Interviewer: The target is bacterial large ribosomal subunit protein uL24: MKKIRKGDKVKVIAGNDRGREGDVMRVYPNIERIIVKGVGIITRHQRPTQRQREGGIIEREGTIPLSNVLLICPECDRPTRVGFTVLETGEKLRLCKQCGQSFD

The starting nanobody, numbered sequentially along its chain, is: QVQLVESGGGLVQAGGSLRLSCVVSGSTSRIVLMGWYRQAPGKQRELVAAITLSGTTYYVDSVKGRFTISKDNAKKTVYLQMNSLKPEDTADYFCNLRLYIRGLQDVWGQGTQVTVSS

Modelled complex:
Amino acid sequence: MKKIRKGDKVKVIAGNDRGREGDVMRVYPNIERIIVKGVGIITRHQRPTQRQREGGIIEREGTIPLSNVLLICPECDRPTRVGFTVLETGEKLRLCKQCGQSFD
Amino acid sequence: QVQLVESGGGLVQAGGSLRLSCVVSGSTSRIVLMGWYRQAPGKQRELVAAITLSGTTYYVDSVKGRFTISKDNAKKTVYLQMNSLKPEDTADYFCNLRLYIRGLQDVWGQGTQVTVSS
Repeated sequence: MKKIRKGDKVKVIAGNDRGREGDVMRVYPNIERIIVKGVGIITRHQRPTQRQREGGIIEREGTIPLSNVLLICPECDRPTRVGFTVLETGEKLRLCKQCGQSFD
Repeated sequence: QVQLVESGGGLVQAGGSLRLSCVVSGSTSRIVLMGWYRQAPGKQRELVAAITLSGTTYYVDSVKGRFTISKDNAKKTVYLQMNSLKPEDTADYFCNLRLYIRGLQDVWGQGTQVTVSS
């Protein structure tokens, strides 16, 4: 069961982007890293080719550690650690430890 | 202290309808989930339907399309509309409130009996 998922809003609590917020674009659970919109920007130099004569500097989001973020609860809008509650149907719901509300 | 009081149970013929109500009293904060469970004689208590504070609903397959859970936040009341009732729905129905206070805690009502005759 994943605490942070694509589409969640997160706050960066550690690292170079501390204090920034953004939407999760992708989660890499096996390496415990995440891509967040507008966060962890890296610079790439696109080389000119025969068909694209103008190379340049391209900026895009790099990965950051999952441990560097907290979920922003969609119900109370506060950064929170995530718990779980389980329905007998097998459904797991995420739980905001700040306000108590379940969400998905 | 949180208390749950169910009402609306009774005897009904198959194909009929009942509406259960659960009035929540006392201080309620940090609500994770509200729900209805049922227990037939000699069986384990089972989930029937659940609703989040934001209004998302969940149902077991055996009642899907026949039962509707809803809530009225102003009245602190949770409802279960039961349509197209079958003898298999005969059970004691319990309201449940799940809270997050020093971990997960469940609060239960005393139950209301539903009997569906064939």

All structures and outcomes here are computational predictions, not experimental measurements.

What does V32Q/S54Y/L104S do to this binder?

Designer: It is expected to hurt badly, so the starting nanobody remains the working design. Binder V32 in CDR1 and L104 in CDR3 both rest against target T85, and V32 also makes a backbone hydrogen bond to target S102. Binder S54 in CDR2 only grazes target E75. The candidate cannot be placed reliably on the target, perhaps because polar side chains replace hydrophobic ones beside T85.

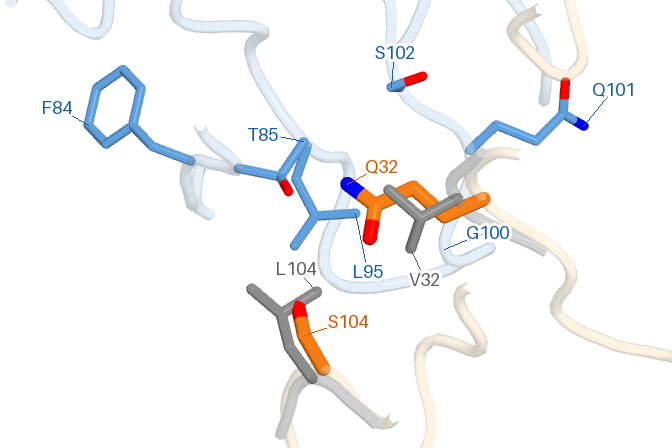
V32Q/L104S is laid onto the earlier pose near target T85, L95 and S102, with old side chains gray, new ones orange and target residues blue. Dashes in these pictures mark polar contacts in a single prediction; a bond that most other predictions lack is treated as absent in the text.

Interviewer: What about R30T/Y100F?

Designer: The modelled interaction gets much weaker, with no dependable pose. Binder R30 normally hydrogen bonds to the backbone of target K97 and Q98 and touches C99, while binder Y100 lies against target L95, K97 and G100. Threonine probably lacks arginine's reach, though this candidate cannot separate the edits.

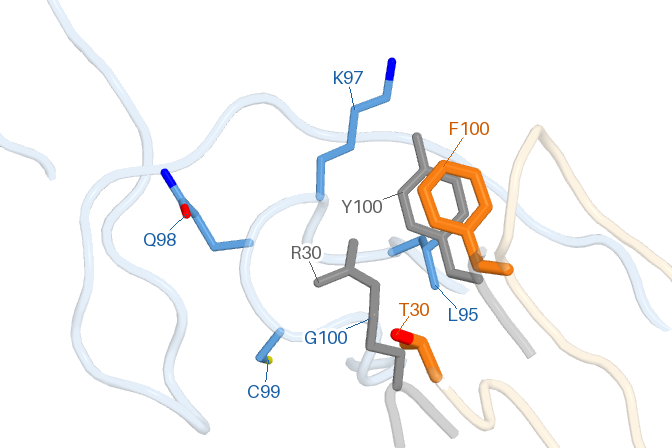
R30T/Y100F is shown with target L95, K97, Q98, C99 and G100.

Interviewer: How does S54N/Y58I/Y100E fare?

Designer: It comes out far behind in the prediction, and its placement is uncertain. It removes both the binder Y58 ring, which covers target L87 and L93, and the binder Y100 ring beside target L95. Losing broad surfaces against leucines is a plausible cause, but S54N could contribute.

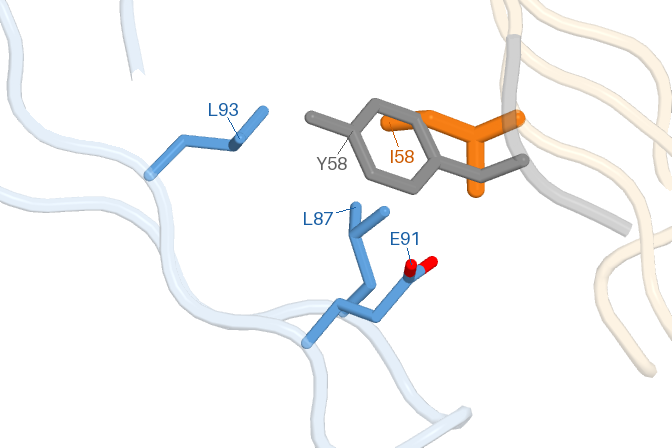
Y58I is shown beside target L87, E91 and L93.

Interviewer: And V32Y/Y58W?

Designer: That pair is expected to reduce affinity sharply, and no trustworthy complex emerges. Both side chains grow. Tyrosine might crowd the spot where binder V32 bonds to target S102, or tryptophan might fit poorly over target L87 and L93.

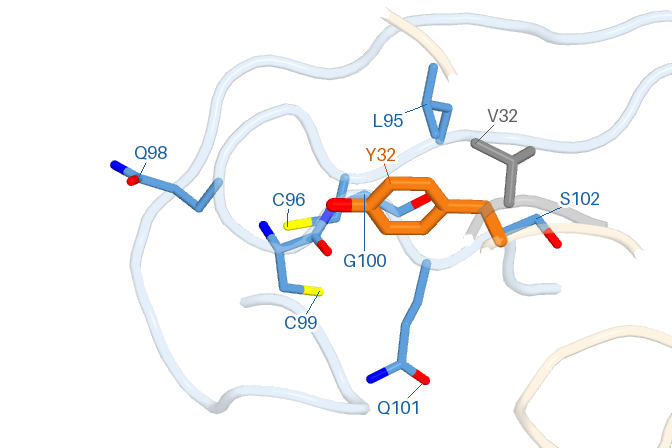
V32Y is overlaid on the earlier pose near target L95, G100, Q101 and S102.

Interviewer: What happens with S29D/R30N/I31A in CDR1?

Designer: It is far inferior by the score, with no settled pose. In the working design, binder S29 has no steady partner, and binder I31 only brushes target G100 and Q101. That makes R30N the likeliest culprit, since asparagine is shorter than arginine and may miss the target backbone.

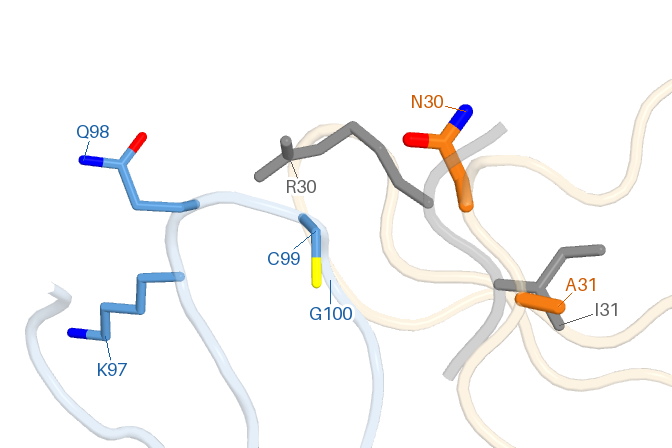
R30N/I31A appears with target K97, Q98, C99 and G100.

Interviewer: What does R98F do alone?

Designer: It is expected to hurt greatly. Binder R98 in CDR3 hydrogen bonds to target T85, which a phenylalanine side chain cannot do. The candidate has no reliable placement, suggesting that this position needs arginine's polar tip or flexible shape.

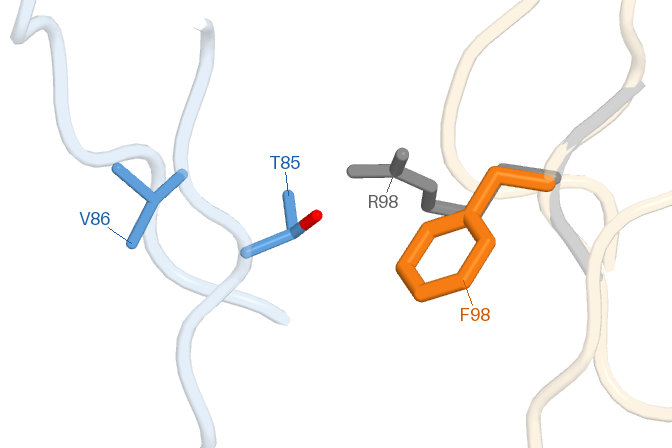
R98F is laid onto the earlier pose beside target T85 and V86.

Interviewer: How about R30E/S54T?

Designer: The modelled interaction gets far weaker, leaving the pose unresolved. Glutamate reverses the charge of binder R30 and cannot donate hydrogen bonds to the backbone of target K97 and Q98. That seems more consequential than adding a methyl group near target E75, although the edits are not separated.

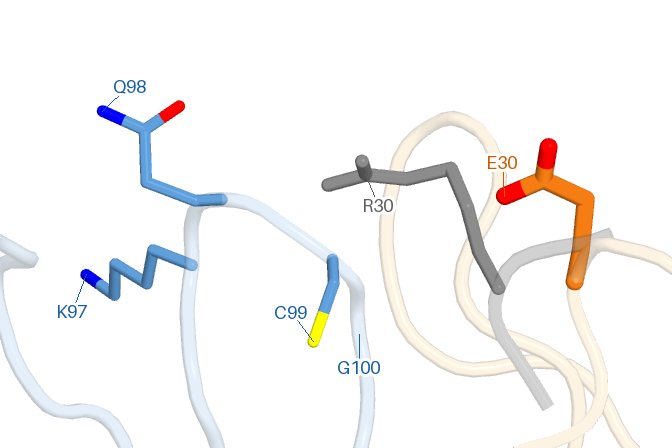
R30E is drawn with target K97, Q98, C99 and G100.

Interviewer: What is the effect of L53P?

Designer: Predicted affinity falls steeply. Binder L53 leans on target Q101, and with proline the model finds no convincing arrangement. Proline shortens the side chain and restricts the backbone, so it may lose that contact or distort CDR2.

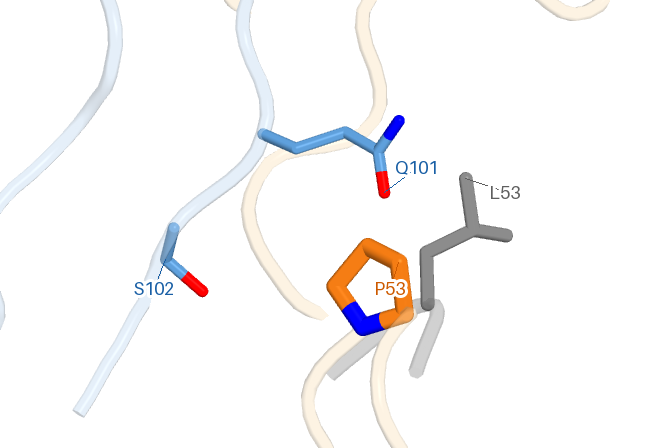
L53P is shown near target Q101 and S102.

Interviewer: And L53M/T56K?

Designer: This candidate comes out ahead in the prediction and becomes the working design. Binder M53 keeps leucine's contact with target Q101. Binder T56 has no steady partner, but its replacement lysine reaches target D104 and forms a salt bridge. That charge pairing may explain the gain, though methionine could share the credit.

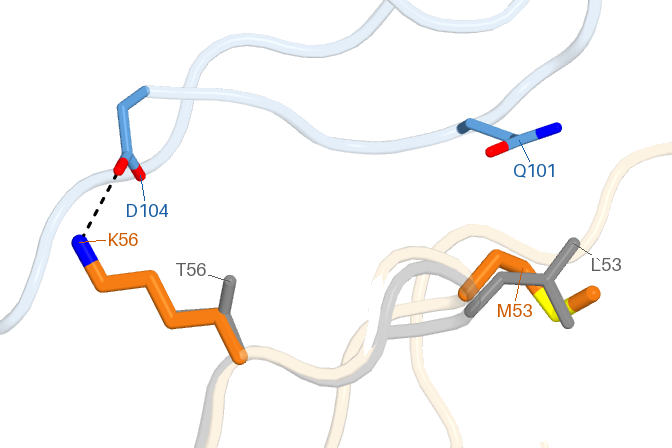
L53M/T56K appears alongside target Q101 and D104.

Interviewer: Where does S54D/L104T land?

Designer: Far behind the new working design in the prediction, without a dependable pose. Aspartate puts a negative charge near target E75, which may repel it. Threonine shortens the binder side chain that meets target T85. Either could be responsible, and neither is kept.

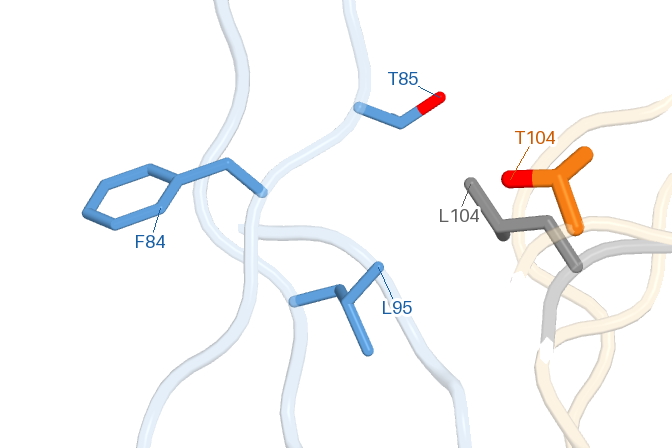
L104T is overlaid on the earlier pose near target F84, T85 and L95.

Interviewer: What does T52I do?

Designer: It is expected to enhance affinity, and it joins the working design. Threonine at binder position 52 only skims target S102, whereas isoleucine sits firmly against it. The larger, nonpolar side chain probably fills the space better, even though binder L33 loses contact with target L87.

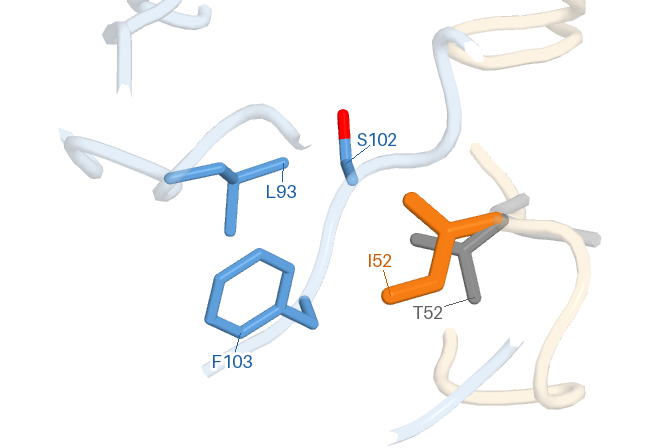
T52I is shown with target L93, S102 and F103.

Interviewer: What about Y100F by itself?

Designer: The prediction is essentially unchanged, so tyrosine stays. Phenylalanine meets the same target residues, L95, K97 and G100, suggesting that the hydroxyl adds little. This also points to R30T as the problem in R30T/Y100F, although the surrounding design now differs.

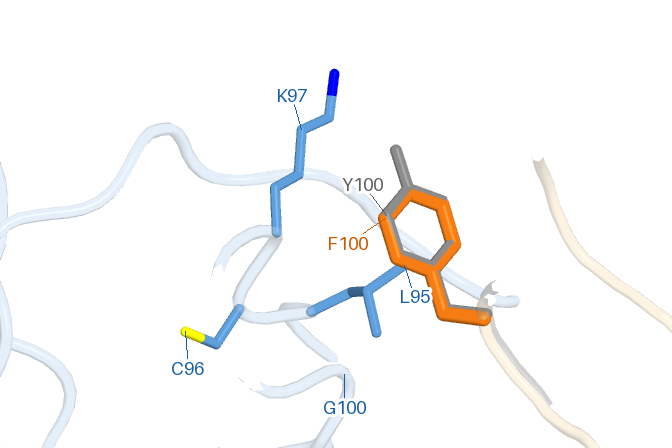
Y100F is drawn beside target L95, K97 and G100.

Interviewer: How does S54A/L104Q/Q105Y compare?

Designer: It is superior by the score, and all three edits carry forward. By this stage, binder L104 only grazes target F84, T85 and L95. Glutamine there hydrogen bonds to target T85 and the F84 backbone while lying against T85 and L95, so its amide seems well suited to this strand.

Binder A54 remains only lightly in touch with target E75, and binder Y105, like the glutamine it replaces, has no steady partner. Elsewhere, binder L33 gains contact with target T85 and L87, while binder Y37 loses target E88. L104Q offers the clearest explanation, but it is not isolated.

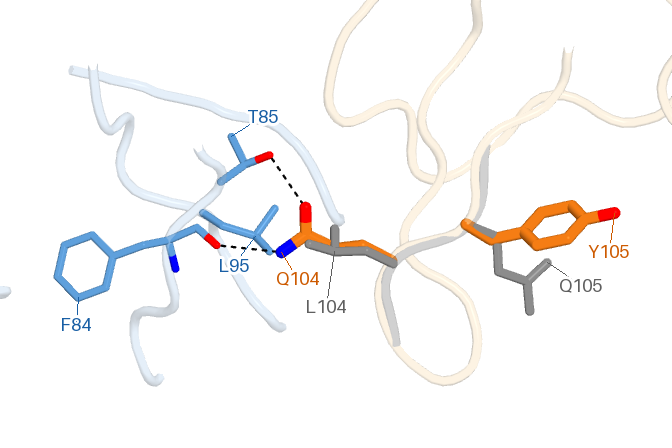
L104Q/Q105Y is shown with target F84, T85 and L95.

Interviewer: And L33F?

Designer: It comes out about level in the prediction, so the working design keeps leucine. Binder L33 touches target T85 and L87. Phenylalanine retains only L87, which binder A50 now also meets. The loss and gain may offset each other.

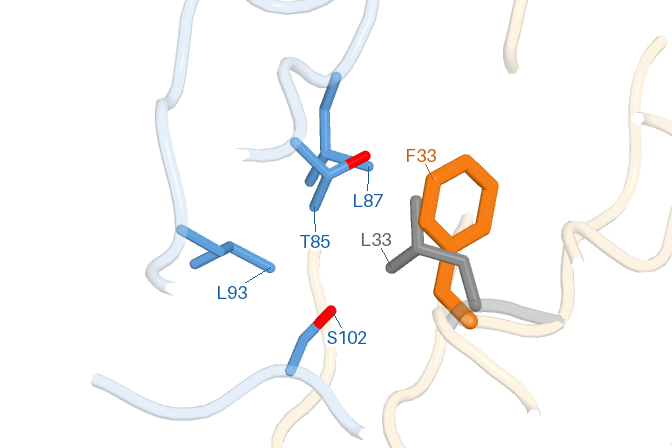
L33F appears near target T85, L87, L93 and S102.

Interviewer: What follows from V32H/Y58F/Y100D?

Designer: The modelled interaction gets much weaker, and the placement becomes unreliable. Binder V32 now nestles against target T85 and L95, where histidine may be too bulky or polar. Aspartate replaces the binder Y100 ring with a charge beside target L95, and binder Y58 loses its hydroxyl near target E91. The blame cannot be assigned to one edit.

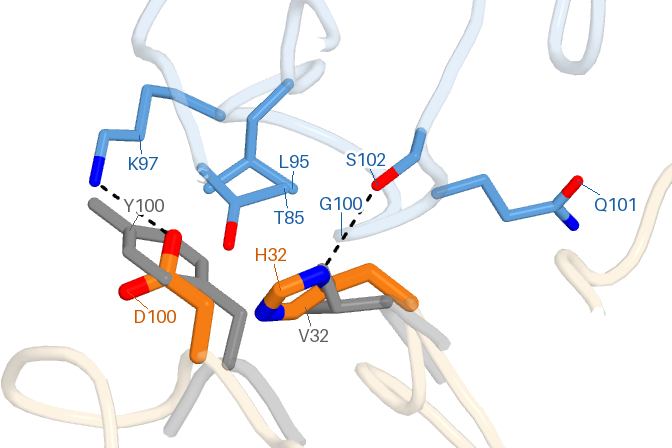
V32H/Y100D is drawn with target T85, L95, K97 and S102.

Interviewer: How about L33G/Y58F?

Designer: It is expected to hurt severely, and no clear pose emerges. Glycine removes the binder side chain that meets target T85 and L87, and may loosen CDR1. Phenylalanine keeps a ring for target L87, E91 and L93, so it looks milder, but no candidate shows that this hydroxyl is dispensable.

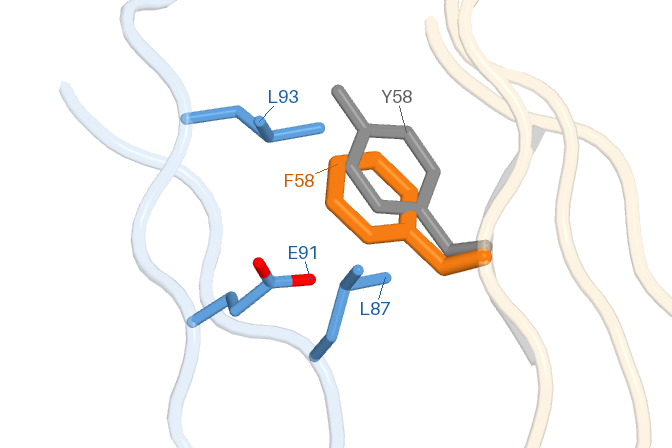
Y58F is laid onto the earlier pose beside target L87, E91 and L93.

Interviewer: What does I31P/Y58M/Y59D give?

Designer: It is inferior by the score and is not kept. Binder M58 preserves the contacts with target L87, E91 and L93. Binder P31 still brushes target G100 and Q101 but no longer S102, and Y59D removes a faint contact with target T89.

Binder R30 also shifts to target Q101, giving up its hydrogen bonds to the K97 and Q98 backbone and its contact with C99. Binder V32 gains a backbone hydrogen bond with target G100, and binder K56 a salt bridge with target E91, apparently without compensating. Proline may be reshaping CDR1, though the other edits could matter.

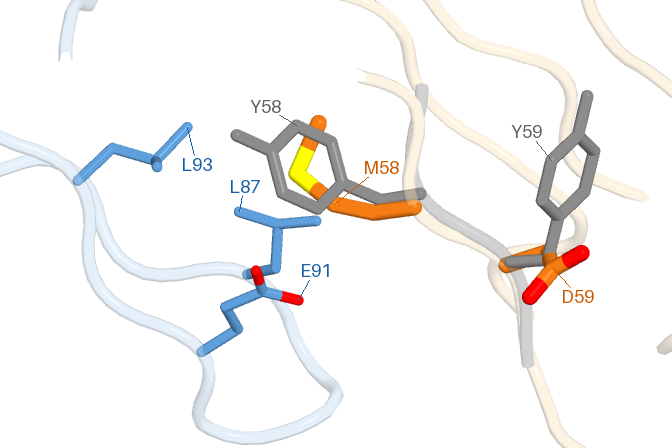
Y58M/Y59D is shown with target L87, E91 and L93.

Interviewer: Which design comes out best overall?

Designer: The working design carrying T52I/L53M/S54A/T56K/L104Q/Q105Y is far ahead of the start in the prediction, with a confidently modelled interface.

Its sequence is: QVQLVESGGGLVQAGGSLRLSCVVSGSTSRIVLMGWYRQAPGKQRELVAAIIMAGKTYYVDSVKGRFTISKDNAKKTVYLQMNSLKPEDTADYFCNLRLYIRGQYDVWGQGTQVTVSS

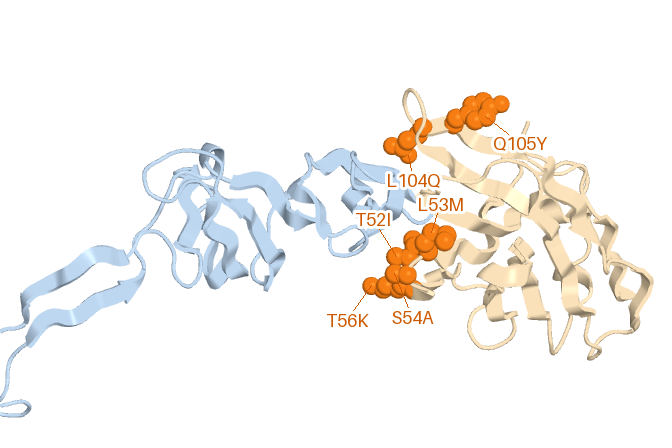
The whole complex shows the target in pale blue and the binder in pale orange, with side chains that differ from the start as orange spheres.

Interviewer: What does this target want from a binder?

Designer: The predictions favor nonpolar cover for the target's strand leucines, combined with long polar side chains that reach its backbone. For cover, they favor compact binder V32 against target T85 and L95, leucine or phenylalanine at binder 33 against target L87, binder Y58 over target L87 and L93, and tyrosine or phenylalanine at binder 100 against target L95. In CDR2, they favor isoleucine at 52 against target S102 and a flexible hydrophobic side chain at 53 against target Q101.

For hydrogen bonding, they favor binder R30 at the target's K97 and Q98 backbone, binder R98 at target T85 and the V86 backbone, and binder Q104 at target T85 and the F84 backbone. Binder V32 and framework L47 add backbone hydrogen bonds to target S102 and E88, respectively. Lysine at binder 56 may help, though its salt bridge to target D104 is not among the final contacts.

The predictions argue against phenylalanine at binder 98 and proline at 53. Less certainly, because these edits come in combinations, they disfavor shortening binder R30, enlarging V32, putting glycine at 33, or placing acidic side chains at 54 or 100.